# Substitutions in a minibinder against a DUF4304 domain-containing protein

The target is a DUF4304 domain-containing protein from Chloroflexota.

Target sequence: MKKANFERLIKKTFLSLETKFGFKKIKTEYHSGGVIVCFQNPTTEVILNYEIGEFPWVTIADINNPEIDRTSLDWLLVELGERKTPTTDEVFLPARMDDAQLEVELQKRSAQLLRFGADFLKGDFTLLPKLQKRAEDYLAECKKIADRYTIKS

Starting binder: MKKEIKDMTKEEFIELIKALARAARETKSKKNEAKRELIRKQVKKFFNRGSEEDLQEALKLFKEVF

Predicted complex (target, then binder):
Amino acid sequence: MKKANFERLIKKTFLSLETKFGFKKIKTEYHSGGVIVCFQNPTTEVILNYEIGEFPWVTIADINNPEIDRTSLDWLLVELGERKTPTTDEVFLPARMDDAQLEVELQKRSAQLLRFGADFLKGDFTLLPKLQKRAEDYLAECKKIADRYTIKS
Amino acid sequence: MKKEIKDMTKEEFIELIKALARAARETKSKKNEAKRELIRKQVKKFFNRGSEEDLQEALKLFKEVF
Repeated sequence: MKKANFERLIKKTFLSLETKFGFKKIKTEYHSGGVIVCFQNPTTEVILNYEIGEFPWVTIADINNPEIDRTSLDWLLVELGERKTPTTDEVFLPARMDDAQLEVELQKRSAQLLRFGADFLKGDFTLLPKLQKRAEDYLAECKKIADRYTIKS
Repeated sequence: MKKEIKDMTKEEFIELIKALARAARETKSKKNEAKRELIRKQVKKFFNRGSEEDLQEALKLFKEVF
């Protein structure tokens, strides 16, 4: 997708974040194979990450408690019972998304953020410690899986 | 007793790849961010090329960070 088309899509797709929750887009950073878009209001940072060949990824941070690491929209969906696992199928995407597919995925992420993330968007981070615990437990399980295998010497 | 990558079943292979990719995407702290990105890129390289060497490098990077 051309940069101008992407910028127009982002403005349209995340308009409610700005108008309903007081966010401003503070940064769009293009890099080889991807883009990072940062939105902020007085309490909350939302980062959209998109890499070619992967699904868009949204993370959320409490900017007034920077010692607490950000969480992901995926962990929020797991906590709220909207998803069984924290990850998408992006590791197994057989093909790159075209522009129409990317638009659908961005609209999906925006709708999920607005519907299920409203407390975070308003600055209520009560769930953040629980999401961090889920992420920690998940990484411990990933480490157990990796520890089953030896590196060839 | 640990198992060599070459002896993995298809199910074990999928489980390991998912674990490495998922762990590399989780944002934990800024001090490890560069290493997480290296792991993510290495897992993506393996996914695109399918070589055992790429998987072993991804696992090596993972064990250095986690």

All structures and binding outcomes here come from computation, not experiment.

## Candidate 1: A23->M, F62->R

The A23->M, F62->R variant is a weaker predicted binder than the starting design. Originally, binder F62 rests against target C142, K143 and A146, while binder A23 grazes target L139 and C142. The variant cannot be placed reliably, so its contacts and the cause remain uncertain.

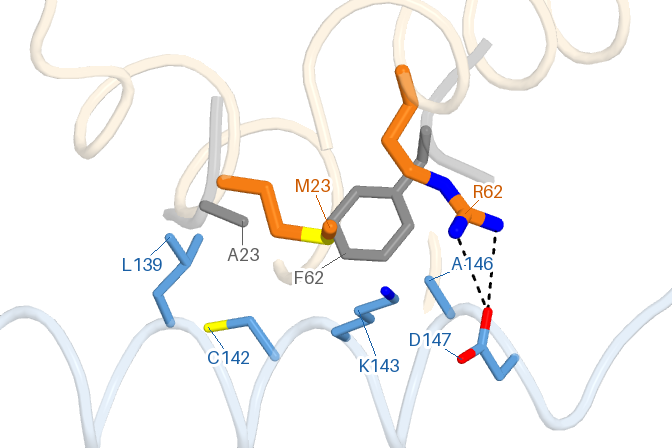
F62->R and A23->M near target L139, C142, K143 and A146, with old side chains gray, new ones orange and target residues blue. Only one of the repeated predictions is pictured each time, with dashes for its possible hydrogen bonds; the text follows the consensus of the predictions, so the two can differ.

## Candidate 2: R22->D

With R22->D in place, the binder is predicted to outperform the starting design, and the substitution is kept. Either side chain, on binder helix 1, touches and hydrogen-bonds to target Y138, so the contacts do not explain the gain.

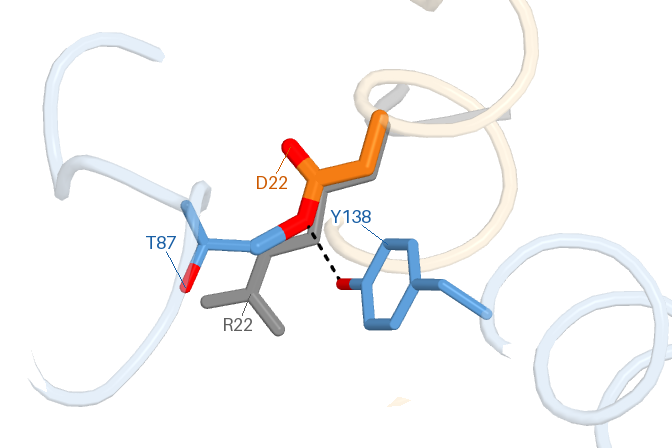
R22->D beside target T87 and Y138.

## Candidate 3: A21->S

The binder bearing A21->S is expected to perform like the best design so far. Alanine and serine both only brush target V91, and the added hydroxyl finds no target partner. Alanine stays.

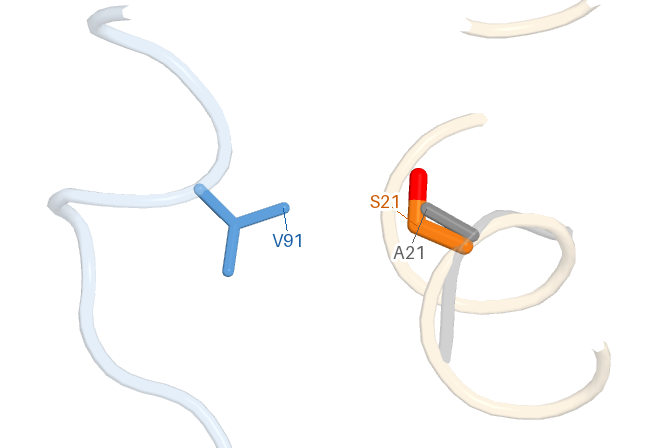
A21->S beside target V91.

## Candidate 4: E15->S, R25->S, K28->E

Together, E15->S, R25->S and K28->E are computed to destabilize binding and are dropped. Binder position 15 loses its salt bridge to target R148. Position 25 gives up packing against target W57 and a hydrogen bond to the target F55 backbone, while position 28 moves from target W57 to T59 and R70. The serines may be too short to reach the old partners, though the charge reversal could also matter.

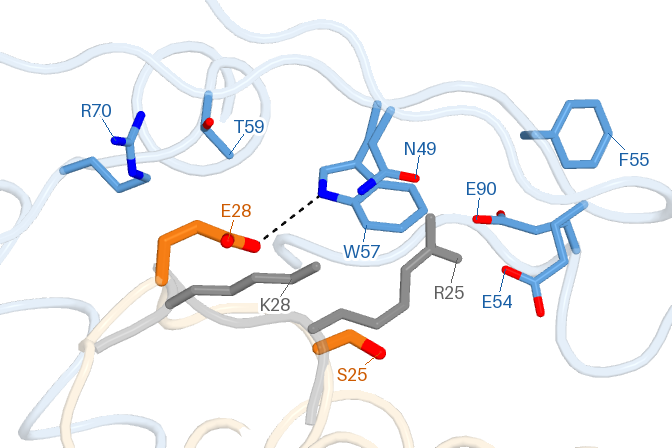
K28->E and R25->S near target F55, W57, T59 and R70.

## Candidate 5: E37->R, K44->R

The E37->R, K44->R variant, set against the best design so far, is a stronger predicted binder, and both substitutions carry forward. On binder helix 2, E37 sits near the like-charged target E51; its replacement lies against target H31. Binder R44 keeps lysine's hydrogen bond to the target I52 backbone and adds salt bridges to target E51 and E54. Positive charge appears to suit this acidic patch, although neither substitution is tested alone.

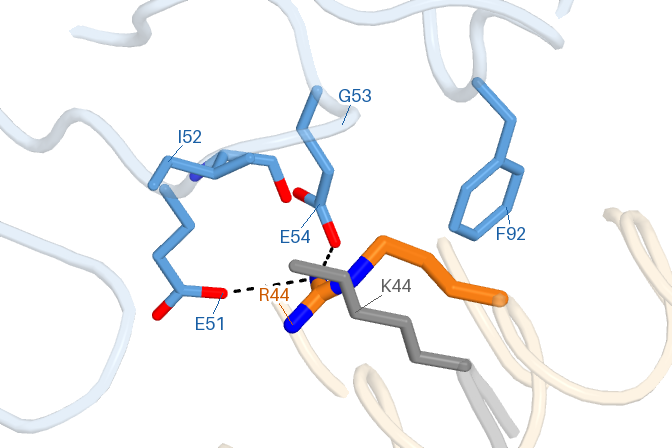
K44->R among target E51, I52, G53 and E54.

## Candidate 6: A23->K

With A23->K in place, the binder is predicted to fall far below the best design so far. The small alanine fits against target C142, whereas lysine reaches to target L139. Along the same helix, binder E15 loses its salt bridge to target R148, and binder A19 leaves target I145. A long, charged side chain here probably disturbs how helix 1 sits.

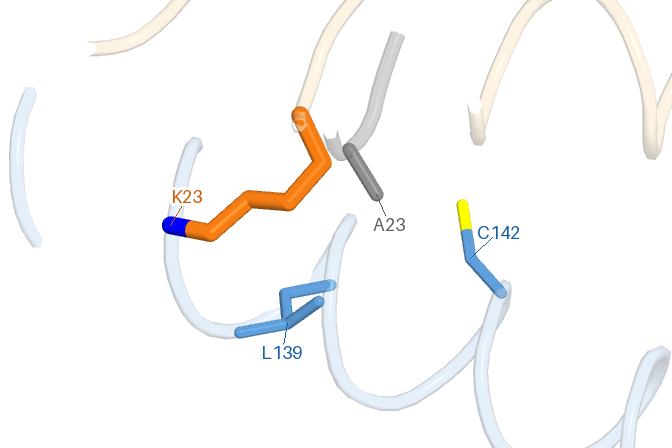
A23->K beside target L139 and C142.

## Candidate 7: I14->L, R25->K, T27->D

The binder bearing I14->L, R25->K and T27->D is expected to outperform the best design so far and replaces it. Position 14 has no stable target contact either way. Binder K25 stays against target W57 but lacks arginine's links to target E54 and F55, and position 27 lets go of target R70. Elsewhere, binder K18 and D22 gain contacts with target T87. This mixed exchange offers no clear explanation.

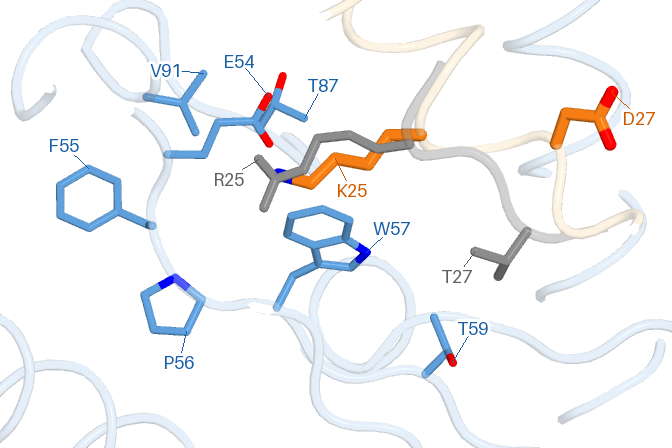
R25->K and T27->D near target E54, F55, W57 and T87.

## Candidate 8: E4->P

E4->P is computed to be neutral for binding and is not adopted here. This binder loop position trades contact with target T150 for S153, suggesting that it tolerates proline's restricted backbone without profiting from it.

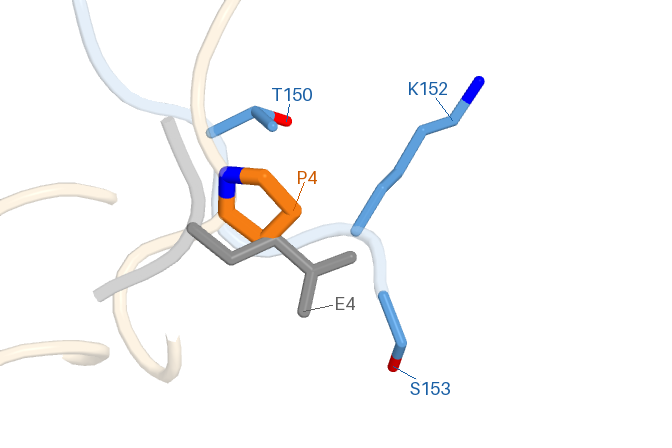
E4->P near target T150, K152 and S153.

## Candidate 9: F66->Y

The F66->Y variant is a weaker predicted binder than the best design so far. Either ring, at the binder's C-terminus, lies against target L139 and K143, so local contacts do not explain the decline. Farther off, binder R44 loses its salt bridge to target E51 and binder E26 approaches the like-charged target D74, which may contribute.

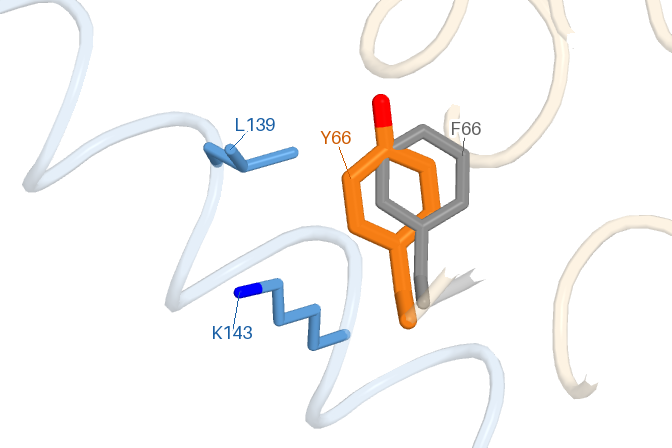
F66->Y beside target L139 and K143.

## Candidate 10: E4->P, I17->M, E26->Y, K60->R

With E4->P, I17->M, E26->Y and K60->R in place, the binder is predicted to outperform the best design so far, and all four are kept. Contacts change most at binder position 26. Glutamate engages target W75, while tyrosine nestles among target S72, D74, W75, P86 and T87, hydrogen-bonding to D74 and the P86 backbone. Binder K25 also gains a salt bridge to target D74.

A neutral ring with a hydroxyl plausibly suits this site better than an acid. Binder P4 and M17 touch the target only lightly, and position 60 stays against target I151, but the credit still belongs to the group.

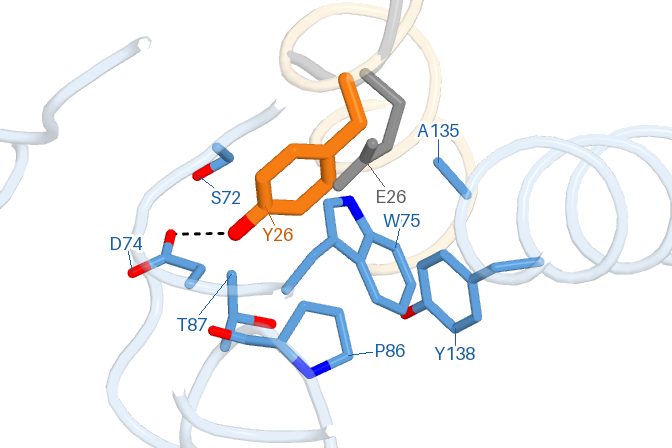
E26->Y among target S72, D74, W75, P86 and T87.

## Candidate 11: E15->D, E33->Q, R44->H

The combination of E15->D, E33->Q and R44->H is computed to be strongly destabilizing for binding. Binder H44, shorter than arginine and mostly uncharged, retains only target G53, losing the salt bridges to target E51 and E54. Binder D15 keeps its charge but no longer pairs with target R148, and position 33 loses a faint contact with target R70. Reach appears to matter alongside charge.

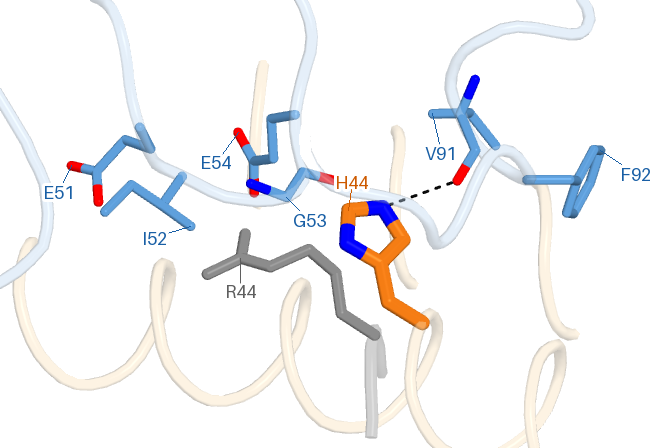
R44->H among target E51, G53, E54 and F92.

## Candidate 12: L59->W

The L59->W variant, set against the best design so far, is a weaker predicted binder. On binder helix 3, leucine touches target Y149, and tryptophan extends to target A146 and I151 too. However, binder E12, R60 and F62 lose contact with target Y149, I151 and K143, respectively. The bulky ring may win its contacts at its neighbors' expense.

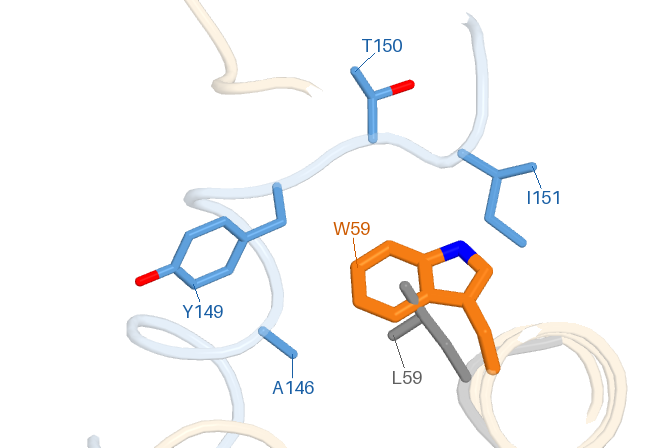
L59->W near target A146, Y149 and I151.

## Candidate 13: K2->R, R40->M, F47->Y, F62->N

With K2->R, R40->M, F47->Y and F62->N in place, the binder is predicted to greatly underperform the best design so far. Of target D147 through T150, position 2 retains only Y149, and binder K3 loses its backbone hydrogen bonds to target R148 and T150. Uncharged binder M40 cannot form salt bridges with target E51 and E54. Position 47 loses target P94, and position 62 leaves target K143 and A146. The losses are too widespread to blame one substitution.

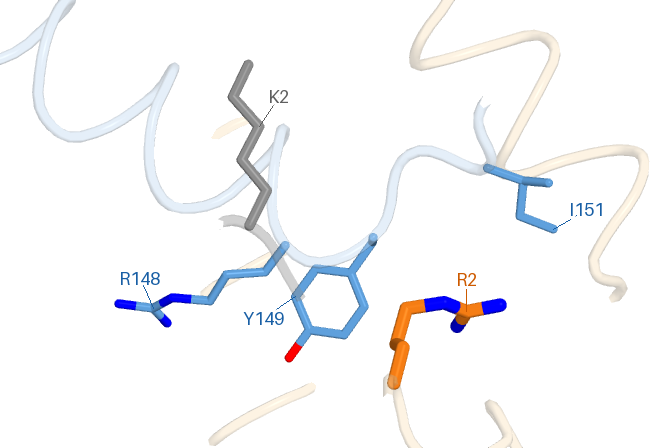
K2->R near target R148, Y149 and I151, with the old binder overlaid on the new pose.

## Candidate 14: D22->Q, Q56->Y

The binder bearing D22->Q and Q56->Y is expected to underperform the best design so far. Position 22 still hydrogen-bonds to target Y138 but now meets target T87 through that residue's backbone, while position 56 stays against target I151. Nearby, binder K25 loses target W57 and D74, so the longer glutamine may shift this end of helix 1.

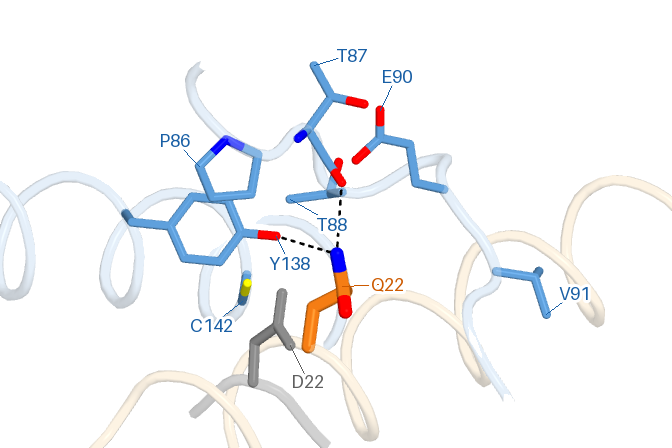
D22->Q near target T87, T88 and Y138.

## Candidate 15: K28->A, E33->K, R37->K, F62->M

Jointly, K28->A, E33->K, R37->K and F62->M are computed to destabilize binding. Position 28 moves from target R70 to D69, and binder K33 finds no lasting partner. Binder K37 leaves target H31 and forms a salt bridge with target E51 as binder R40 loses its own, so that pairing is merely exchanged. Binder M62 keeps phenylalanine's partners, while binder K25 loses its salt bridge to target D74. No single cause stands out.

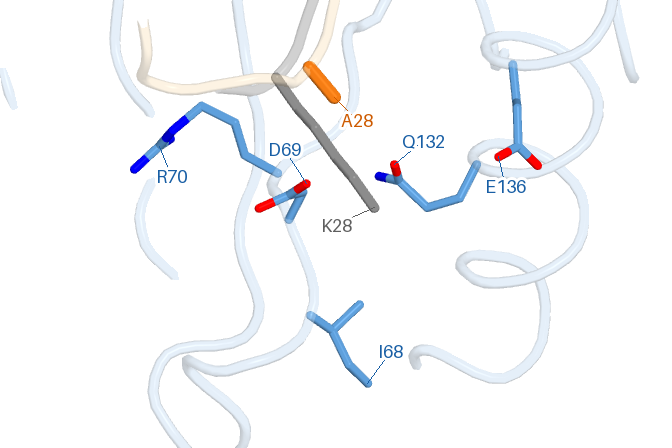
K28->A near target D69, R70 and E136.

## Candidate 16: L16->W, K18->H, D22->E, Q56->D

The L16->W, K18->H, D22->E, Q56->D variant is a far weaker predicted binder than the best design so far. Binder W16 and H18 add hydrogen bonds to the target backbone. Yet position 22 loses its bond to target T87, position 56 only grazes target I151, and binder Y26 loses packing against target D74 and P86. The new bonds apparently cannot offset a disturbed fit.

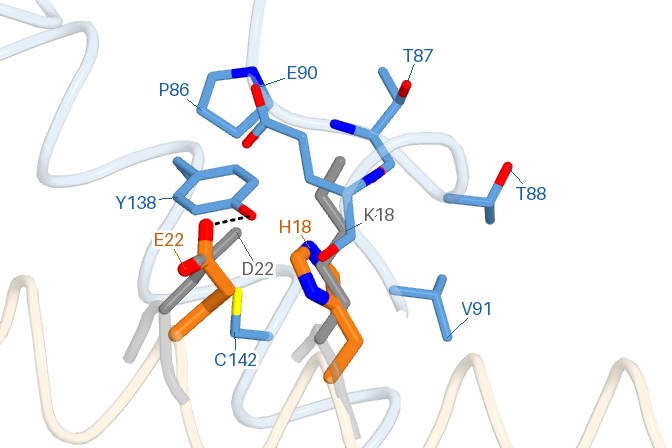
K18->H and D22->E near target T87, E90, V91 and Y138.

## The overall best design

Candidate 10 is the overall best, with a confidently modelled interface and far better predicted binding than the start. It carries E4->P, I14->L, I17->M, R22->D, R25->K, E26->Y, T27->D, E37->R, K44->R and K60->R.

Final binder: MKKPIKDMTKEEFLELMKALADAAKYDKSKKNEAKRRLIRKQVRKFFNRGSEEDLQEALRLFKEVF

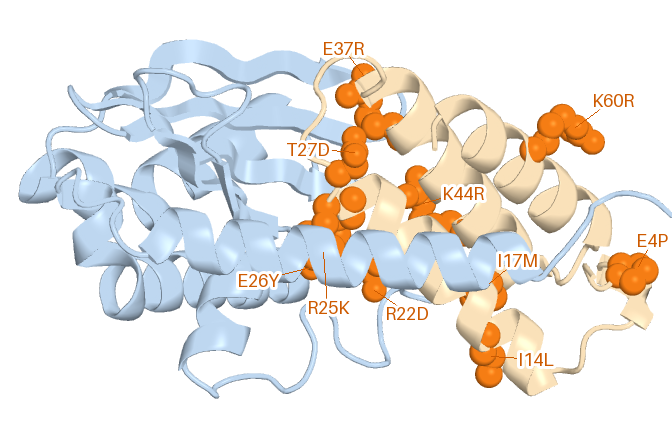
The final complex, with the target pale blue, the binder pale orange and side chains that differ from the start as orange spheres.

## What this target wants from a binder

On binder helix 1, the predictions favor a small A23 against target C142 and a short, acidic D22 by target T87 and Y138, each supported by a single substitution. Grouped substitutions suggest keeping E15 long enough to reach target R148, K25 against target W57 and D74, and aromatic Y26 beside target W75 and P86.

On helix 2, they favor long, positive side chains: arginines at 37, 40 and 44 facing the target's acidic E51 and E54, again on grouped evidence. Toward the binder's C-terminus, they favor hydrophobic L59, F66 and, less certainly, F62 along the target stretch from L139 to Y149. The binder's N-terminal loop adds backbone pairing with target R148 and T150.

The predictions disfavor lysine at binder position 23, tryptophan at 59, tyrosine at 66, and combinations that shorten or neutralize the salt-bridging residues at 15, 40 and 44. Added contacts at one position appear to help little when the surrounding interface loses its own.